Minibinder variants against a Methanosphaera FMN reductase-like protein

The target is an NADPH-dependent FMN reductase-like domain-containing protein from Methanosphaera.

Target sequence: MDAISIIASSRRNGNCKQIVDKITEGIIENGGTNNIYFIEDMNIRGCQGCRRCKDLDNPTKCILDDDFNRVMEKIEEGRALIFAAPNYFGEINAQGHLFMDRFFSMTKTTPNRLKDNPKAVIIHTYGASQGHYDEYINSRTRRFTSIGFDVVDVLSVGENKPSKGDGSKVLLKAKEIGLNL

Starting binder: QPLDTASMTDEDIDAYVERSQQSELLEAEERGDSDGEEGAEYREDVARLAEQLLQRLRERRARLNQ

Predicted structure:
């Protein structure tokens, strides 16, 4: 399976990147590729609320023809999405929401909803105890499924993250996710 | 770097899986995660992943060579 990874963290060697790198190892071993992008490097604007995508007579893809549209084109060609975001102060960070807000152009609007149920993997890193944000991330996962993603894994990473020096189980799970993608 | 699965012999696959397993065990040792009951559980998890890898490489090779 080929994948595209979207990293919301601005930290180039932080927990999100390390986890995505281990997923990449598994993807490569399963004969796929993974293209890794940081949102900070991308040309993506937030949803403008213009509702042009919801035109009752001619529903269309988002008229902001930026890197969000490029990512969704790759997904429609058959790539899996790997979305990795840190928790800042109880929420997925601003960069993650920048990307997710653009999903508005793809909800319930035919033909914009993803039709072939492409796979998605969601990675959520945080400082609180393992499991503290399970209900939160479950809620955010529904934003992905609502536009047609098949969310095959959610990797919830609290106290056992790589930056604490005891993250081997998390990294092995990440590699397993990639291998099975 | 894509893995050239189509041309791997059974011996190539076995050697690759062993190296992959050894690499995971070495990385955990470098992180200080190799000791005690948690280290033993980790080694079991690595072995299970190695079995999955072996199966996937054989299936992929068969698919690519049909």
């Amino acid at each position: 399976m080929d994948a595209i990874s979207i990293i919301a963290s601005s930290r180039r060697n932080g927990n999100c990147k390390q986890i995505v790198d281990k997923i990449t190892e598994g993807i490569i071993e399963n004969g796929g590729t993974n293209n890794i992008y940081f949102i900070e490097d991308m040309n993506i604007r937030g949803c403008q609320g213009c509702r042009r995508c919801k035109d009752l007579d001619n529903p269309t893809k988002c008229i902001l023809d930026d890197d969000f549209n490029r990512v969704m084109e790759k997904i429609e060609e058959g790539r899996a999405l790997i979305f990795a975001a840190p928790n800042y102060f109880g929420e997925i960070n601003a960069q993650g929401h920048l990307f997710m807000d653009r999903f508005f152009s793809m909800t319930k609007t035919t033909p914009n909803r993803l039709k072939d149920n492409p796979k998605a993997v969601i990675i959520h890193t945080y400082g609180a105890s393992q499991g503290h944000y399970d209900e939160y991330i479950n809620s955010r996962t529904r934003r992905f499924t609502s536009i047609g993603f098949d969310v095959v894994d959610v990797l919830s990473v609290g106290e056992n993250k790589p930056s604490k020096g005891d993250g081997s189980k998390v990294l092995l799970k990440a590699k397993e996710i990639g291998l099975n993608l | 770097q894509p893995l050239d699965t189509a041309s791997m012999t059974d011996e190539d696959i076995d050697a690759y899986v062993e190296r992959s397993q050894q690499s995971e065990l070495l990385e955990a040792e470098e992180r200080g995660d190799s000791d005690g009951e948690e280290g033993a559980e980790y080694r079991e998890d690595v072995a299970r992943l190695a079995e999955q890898l072996l199966q996937r490489l054989r299936e992929r090779r068969a698919r690519l060579n049909q």

All structures and outcomes here are computed predictions, untested by experiment.

1. The starting binder is the first baseline. R31N shortens an arginine in its first helix that touches and hydrogen bonds to target S168. The variant is predicted to bind worse. Asparagine keeps the bond but rests against target G165, which may be a poorer fit.

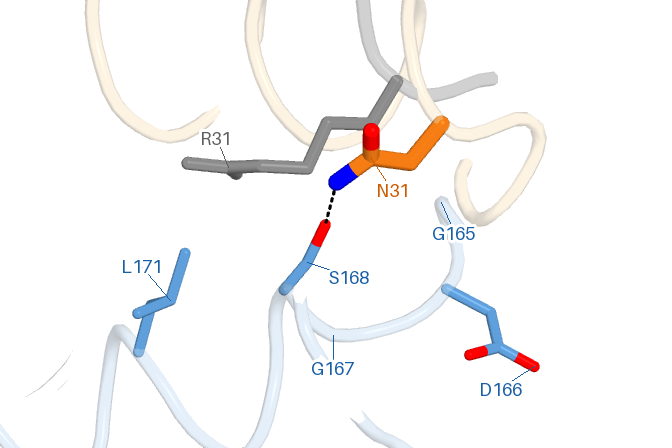
R31N near target G165, S168 and L171, with the old side chain gray, the new one orange and target residues blue. These views use one predicted model apiece and draw its polar contacts as dashes; the text goes by what most predictions agree on, which may be fewer bonds.

2. R56Y replaces a second-helix arginine that lies against target L179 and N180, hydrogen bonding to N180 and the L179 backbone. This substitution is predicted to destabilize the complex severely. No reliable binding pose emerges, perhaps because a rigid ring cannot reproduce arginine's flexible reach and multiple donors.

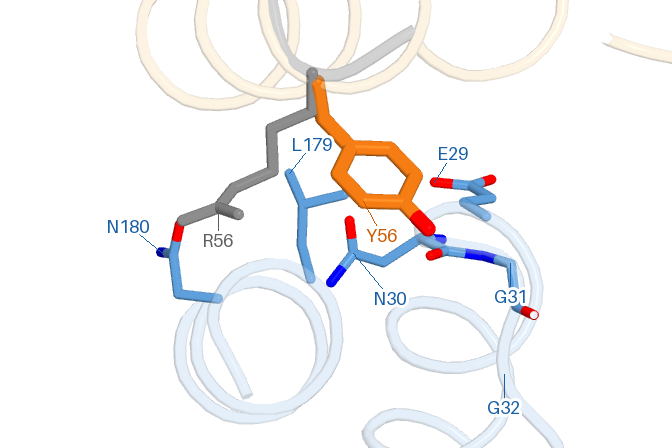
R56Y, overlaid on the baseline pose, near target N30, L179 and N180.

3. E24I alters a first-helix glutamate that forms salt bridges with target K22 and K175, touches L172 and sits near the like-charged E25. A much weaker binder is expected. Its placement becomes uncertain, suggesting that pairing with the lysines outweighs any repulsion from target E25.

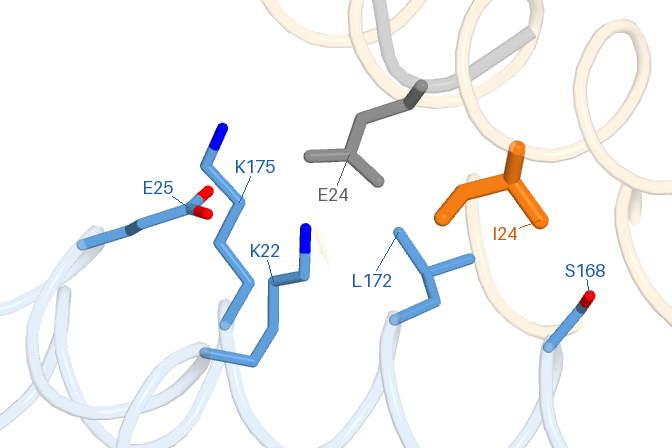
E24I among target K22, E25, L172 and K175.

4. L49K puts a charge in the second helix, where leucine nestles against target L172, K175 and E176. It scores far below the baseline. The binder has no well-defined pose, plausibly because the new charge is unwelcome among nonpolar groups and beside target K175.

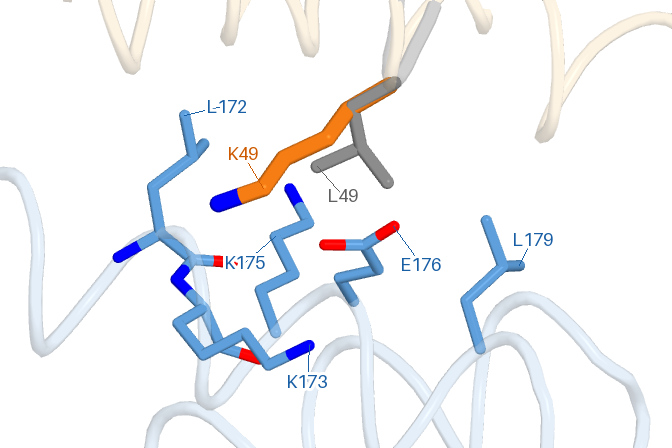
L49K, overlaid on the baseline pose, facing target L172, K175 and E176.

5. L49A trims the same leucine, which touches target L172, K175 and E176, to a methyl group. The change is expected to hurt greatly. Again no dependable pose results; alanine is nonpolar but probably too small to cover this patch.

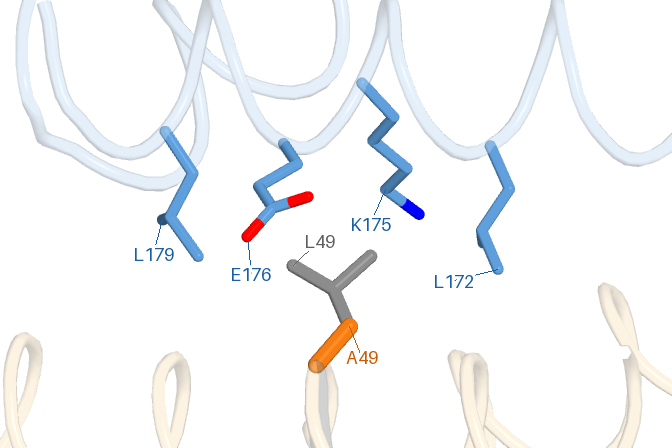
L49A, overlaid on the baseline pose, near target L172, K175, E176 and L179.

6. L49Y offers an aromatic ring in place of the leucine lying on target L172, K175 and E176. The variant is predicted to bind far better and becomes the baseline. Tyrosine retains those contacts, reaches target L179 and hydrogen bonds to target E29. Binder E24 also settles against target K175, while binder V46 loses touch with target L172. The ring likely covers more nonpolar surface, including the carbon stems of charged residues, while its hydroxyl finds a partner.

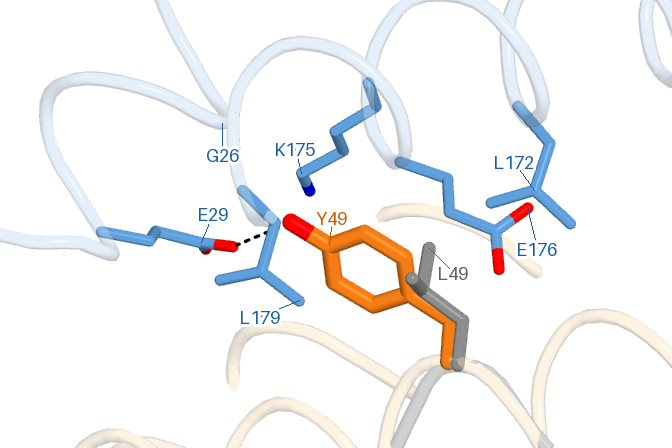
L49Y with target E29, L172, K175, E176 and L179.

7. L57Y enlarges a second-helix leucine that only grazes target E29. The result scores far below the new baseline. The binder cannot be placed reliably. Crowding is possible, but so faint an original contact explains little.

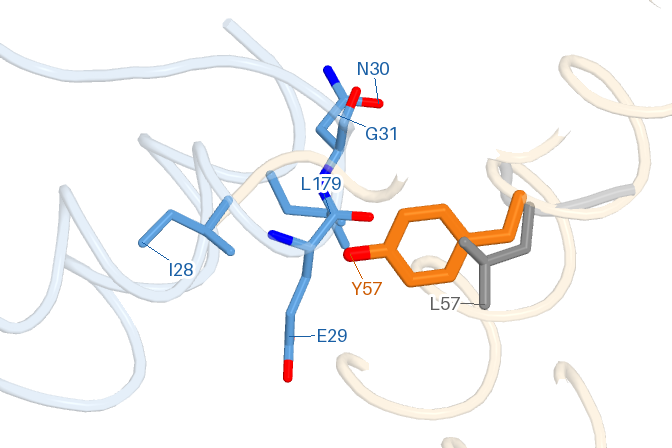
L57Y, overlaid on the baseline pose, near target I28, E29 and N30.

8. E24D shortens the acid that bridges target K22 and K175 and leans on the latter. It is expected to hurt. The salt bridges survive, as does the proximity to target E25, but the packing against K175 disappears, along with the hydrogen bond from binder R31 to target S168. Length appears to matter as well as charge.

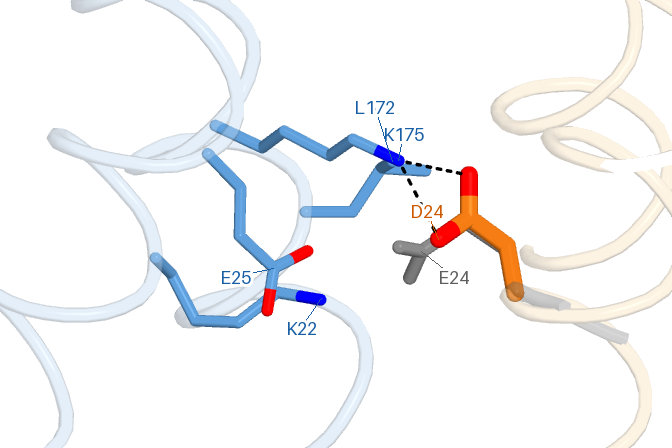
E24D beside target K22, E25 and K175.

9. R56L sets a nonpolar side chain where arginine touches and hydrogen bonds to target L179 and N180. Predicted binding is far worse. No trustworthy pose remains, consistent with a need for hydrogen bonds that leucine's side chain cannot make.

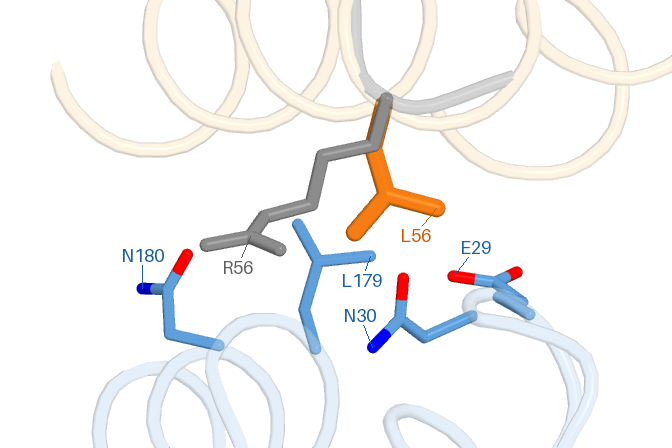
R56L, overlaid on the baseline pose, beside target L179 and N180.

10. E24K reverses the charge of the glutamate paired with target K22 and K175. The reversal is predicted to destabilize the complex greatly. The binding arrangement is left unresolved, presumably because attraction to the lysines turns into repulsion.

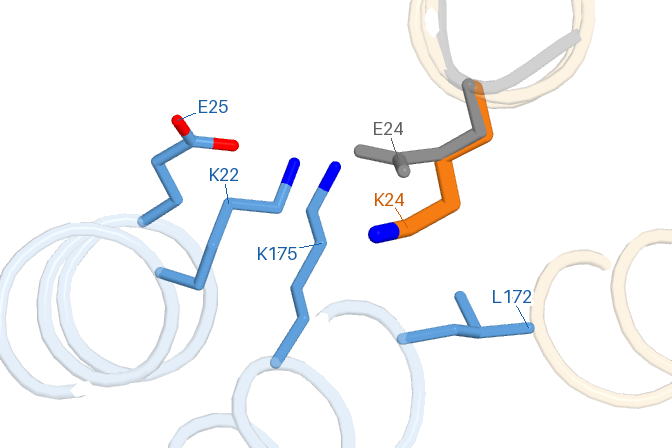
E24K, overlaid on the baseline pose, among target K22, E25 and K175.

11. Y42W widens a second-helix ring that rests on target S168, K169 and L172. This is expected to be a much weaker binder. Tryptophan still touches S168 and K169 and adds a hydrogen bond to the S168 backbone, but it loses L172. That hydrophobic contact may be worth more than the added bond.

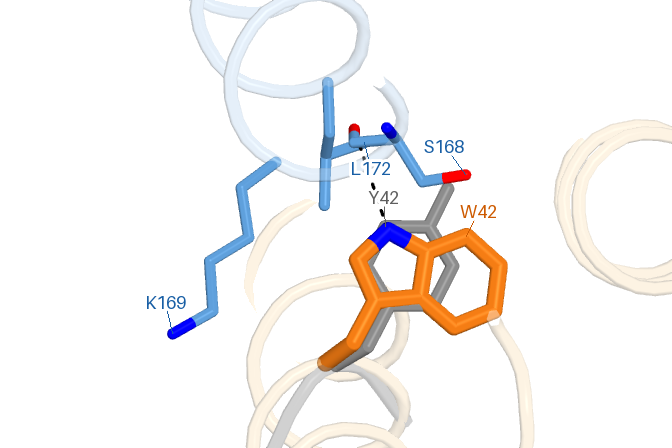
Y42W against target S168, K169 and L172.

12. This round repeats R31N with Y49 in place, where the arginine hydrogen bonds to target S168 and touches both S168 and L171. It scores far below the baseline. Asparagine keeps only the hydrogen bond. Binder S20 also loses its bond to target E29, and binder E24 its packing against target K175, although binder E27 is no longer close to the like-charged target E25. Arginine's reach may help seat the whole first helix.

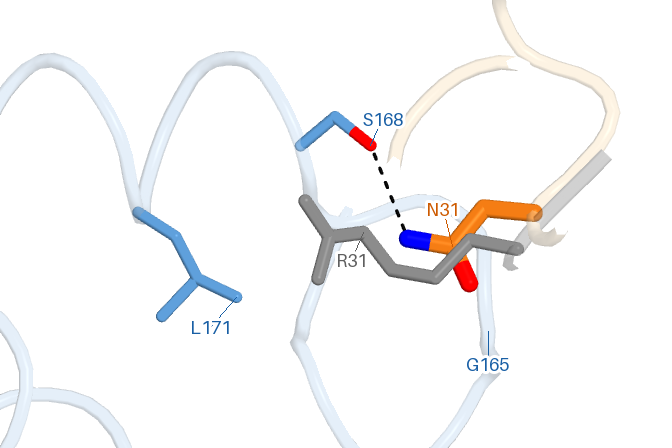
R31N with target G165, S168 and L171.

13. R56A removes most of the side chain that contacts and hydrogen bonds to target L179 and N180. The substitution is expected to hurt badly. As with tyrosine and leucine, the pose is uncertain, which points to the loss of arginine's interactions, more than the replacement's size, as the cause.

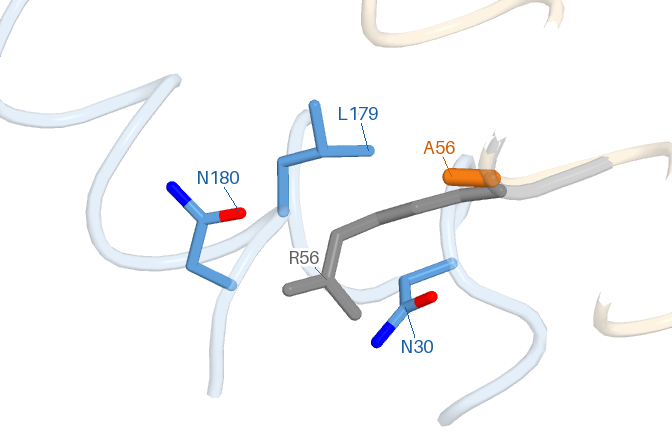
R56A, overlaid on the baseline pose, near target N30, L179 and N180.

14. L26A shrinks a first-helix leucine that has no persistent contact with the target. It is predicted to stabilize the complex and joins L49Y in the baseline. Alanine makes no lasting contact either, so the interface does not explain the gain.

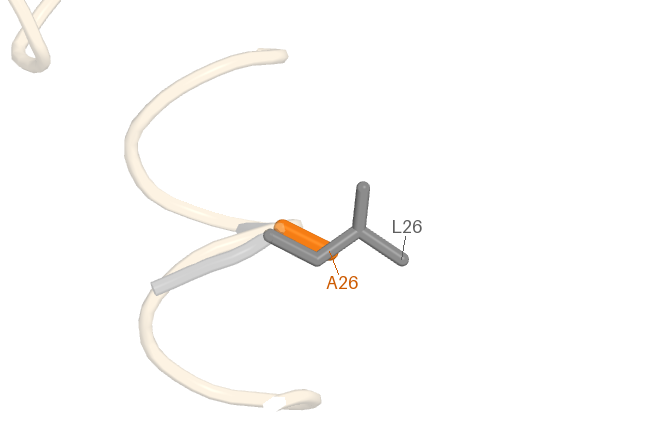
L26A on the binder, with no target residue close enough to draw.

15. R60N shortens a second-helix arginine that lies on target G31 and hydrogen bonds to its backbone. The variant is predicted to bind better and is carried forward. Asparagine instead bonds to the backbone and side chain of target N30. Binder R56 now also touches and bonds to N30, giving up its packing against target N180 but keeping that hydrogen bond. The compact amide probably allows a better polar network around N30.

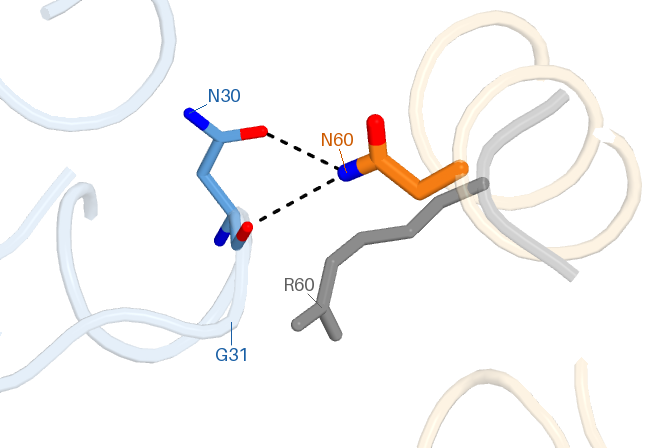
R60N beside target N30 and G31.

16. R31M puts a long, uncharged side chain in place of the arginine that bonds to target S168 and touches L171. Binding is predicted to be far worse. Methionine keeps the L171 contact but loses the bond, and binder E24 stops leaning on target K175. New hydrogen bonds, between the backbones of binder L3 and target I28 and from binder Y16 to target E29, evidently do not compensate. Together with R31N, this suggests that the position needs both length and a polar tip.

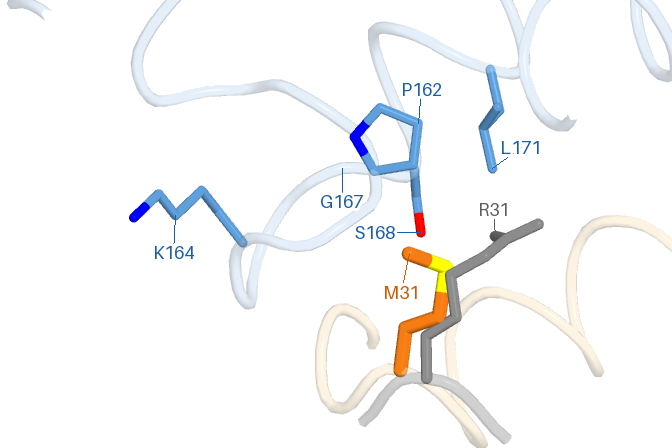
R31M near target G167, S168 and L171.

The best design is L26A+L49Y+R60N, which has a confidently modelled interface and is expected to be a much stronger binder than the start.

Final binder: QPLDTASMTDEDIDAYVERSQQSELAEAEERGDSDGEEGAEYREDVARYAEQLLQRLRENRARLNQ

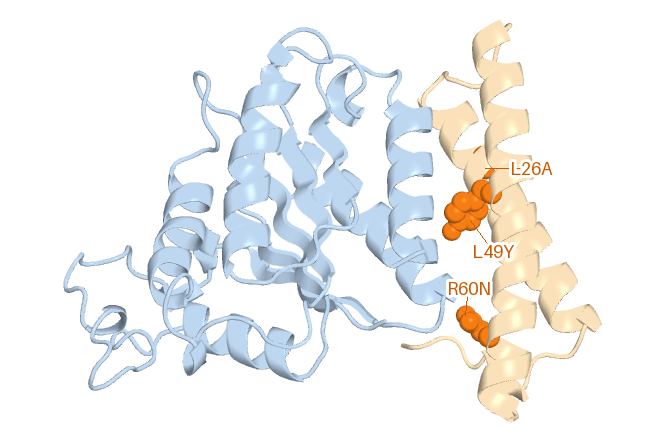
The final complex, with the target pale blue, the binder pale orange and the side chains of L26A+L49Y+R60N as orange spheres.

Against this target, the predictions favor a nonpolar center ringed by polar contacts. Binder position 49 does best with tyrosine, which spans target L172, K175, E176 and L179 and bonds to target E29. Position 42 prefers tyrosine to tryptophan, apparently to stay on target L172. Around them, the binder is best served by glutamate at 24 for target K22 and K175, arginine at 31 for target S168 and L171, arginine at 56 for target N30, L179 and N180, and asparagine at 60 for target N30. Away from the interface, alanine is favored over leucine at binder position 26.

The predictions disfavor a small or positively charged residue at binder position 49, shortening or removing the acid at 24, replacing the arginines at 31 and 56, and tyrosine at 57. A retained or added hydrogen bond is no assurance of better predicted binding when the packing beside it is lost.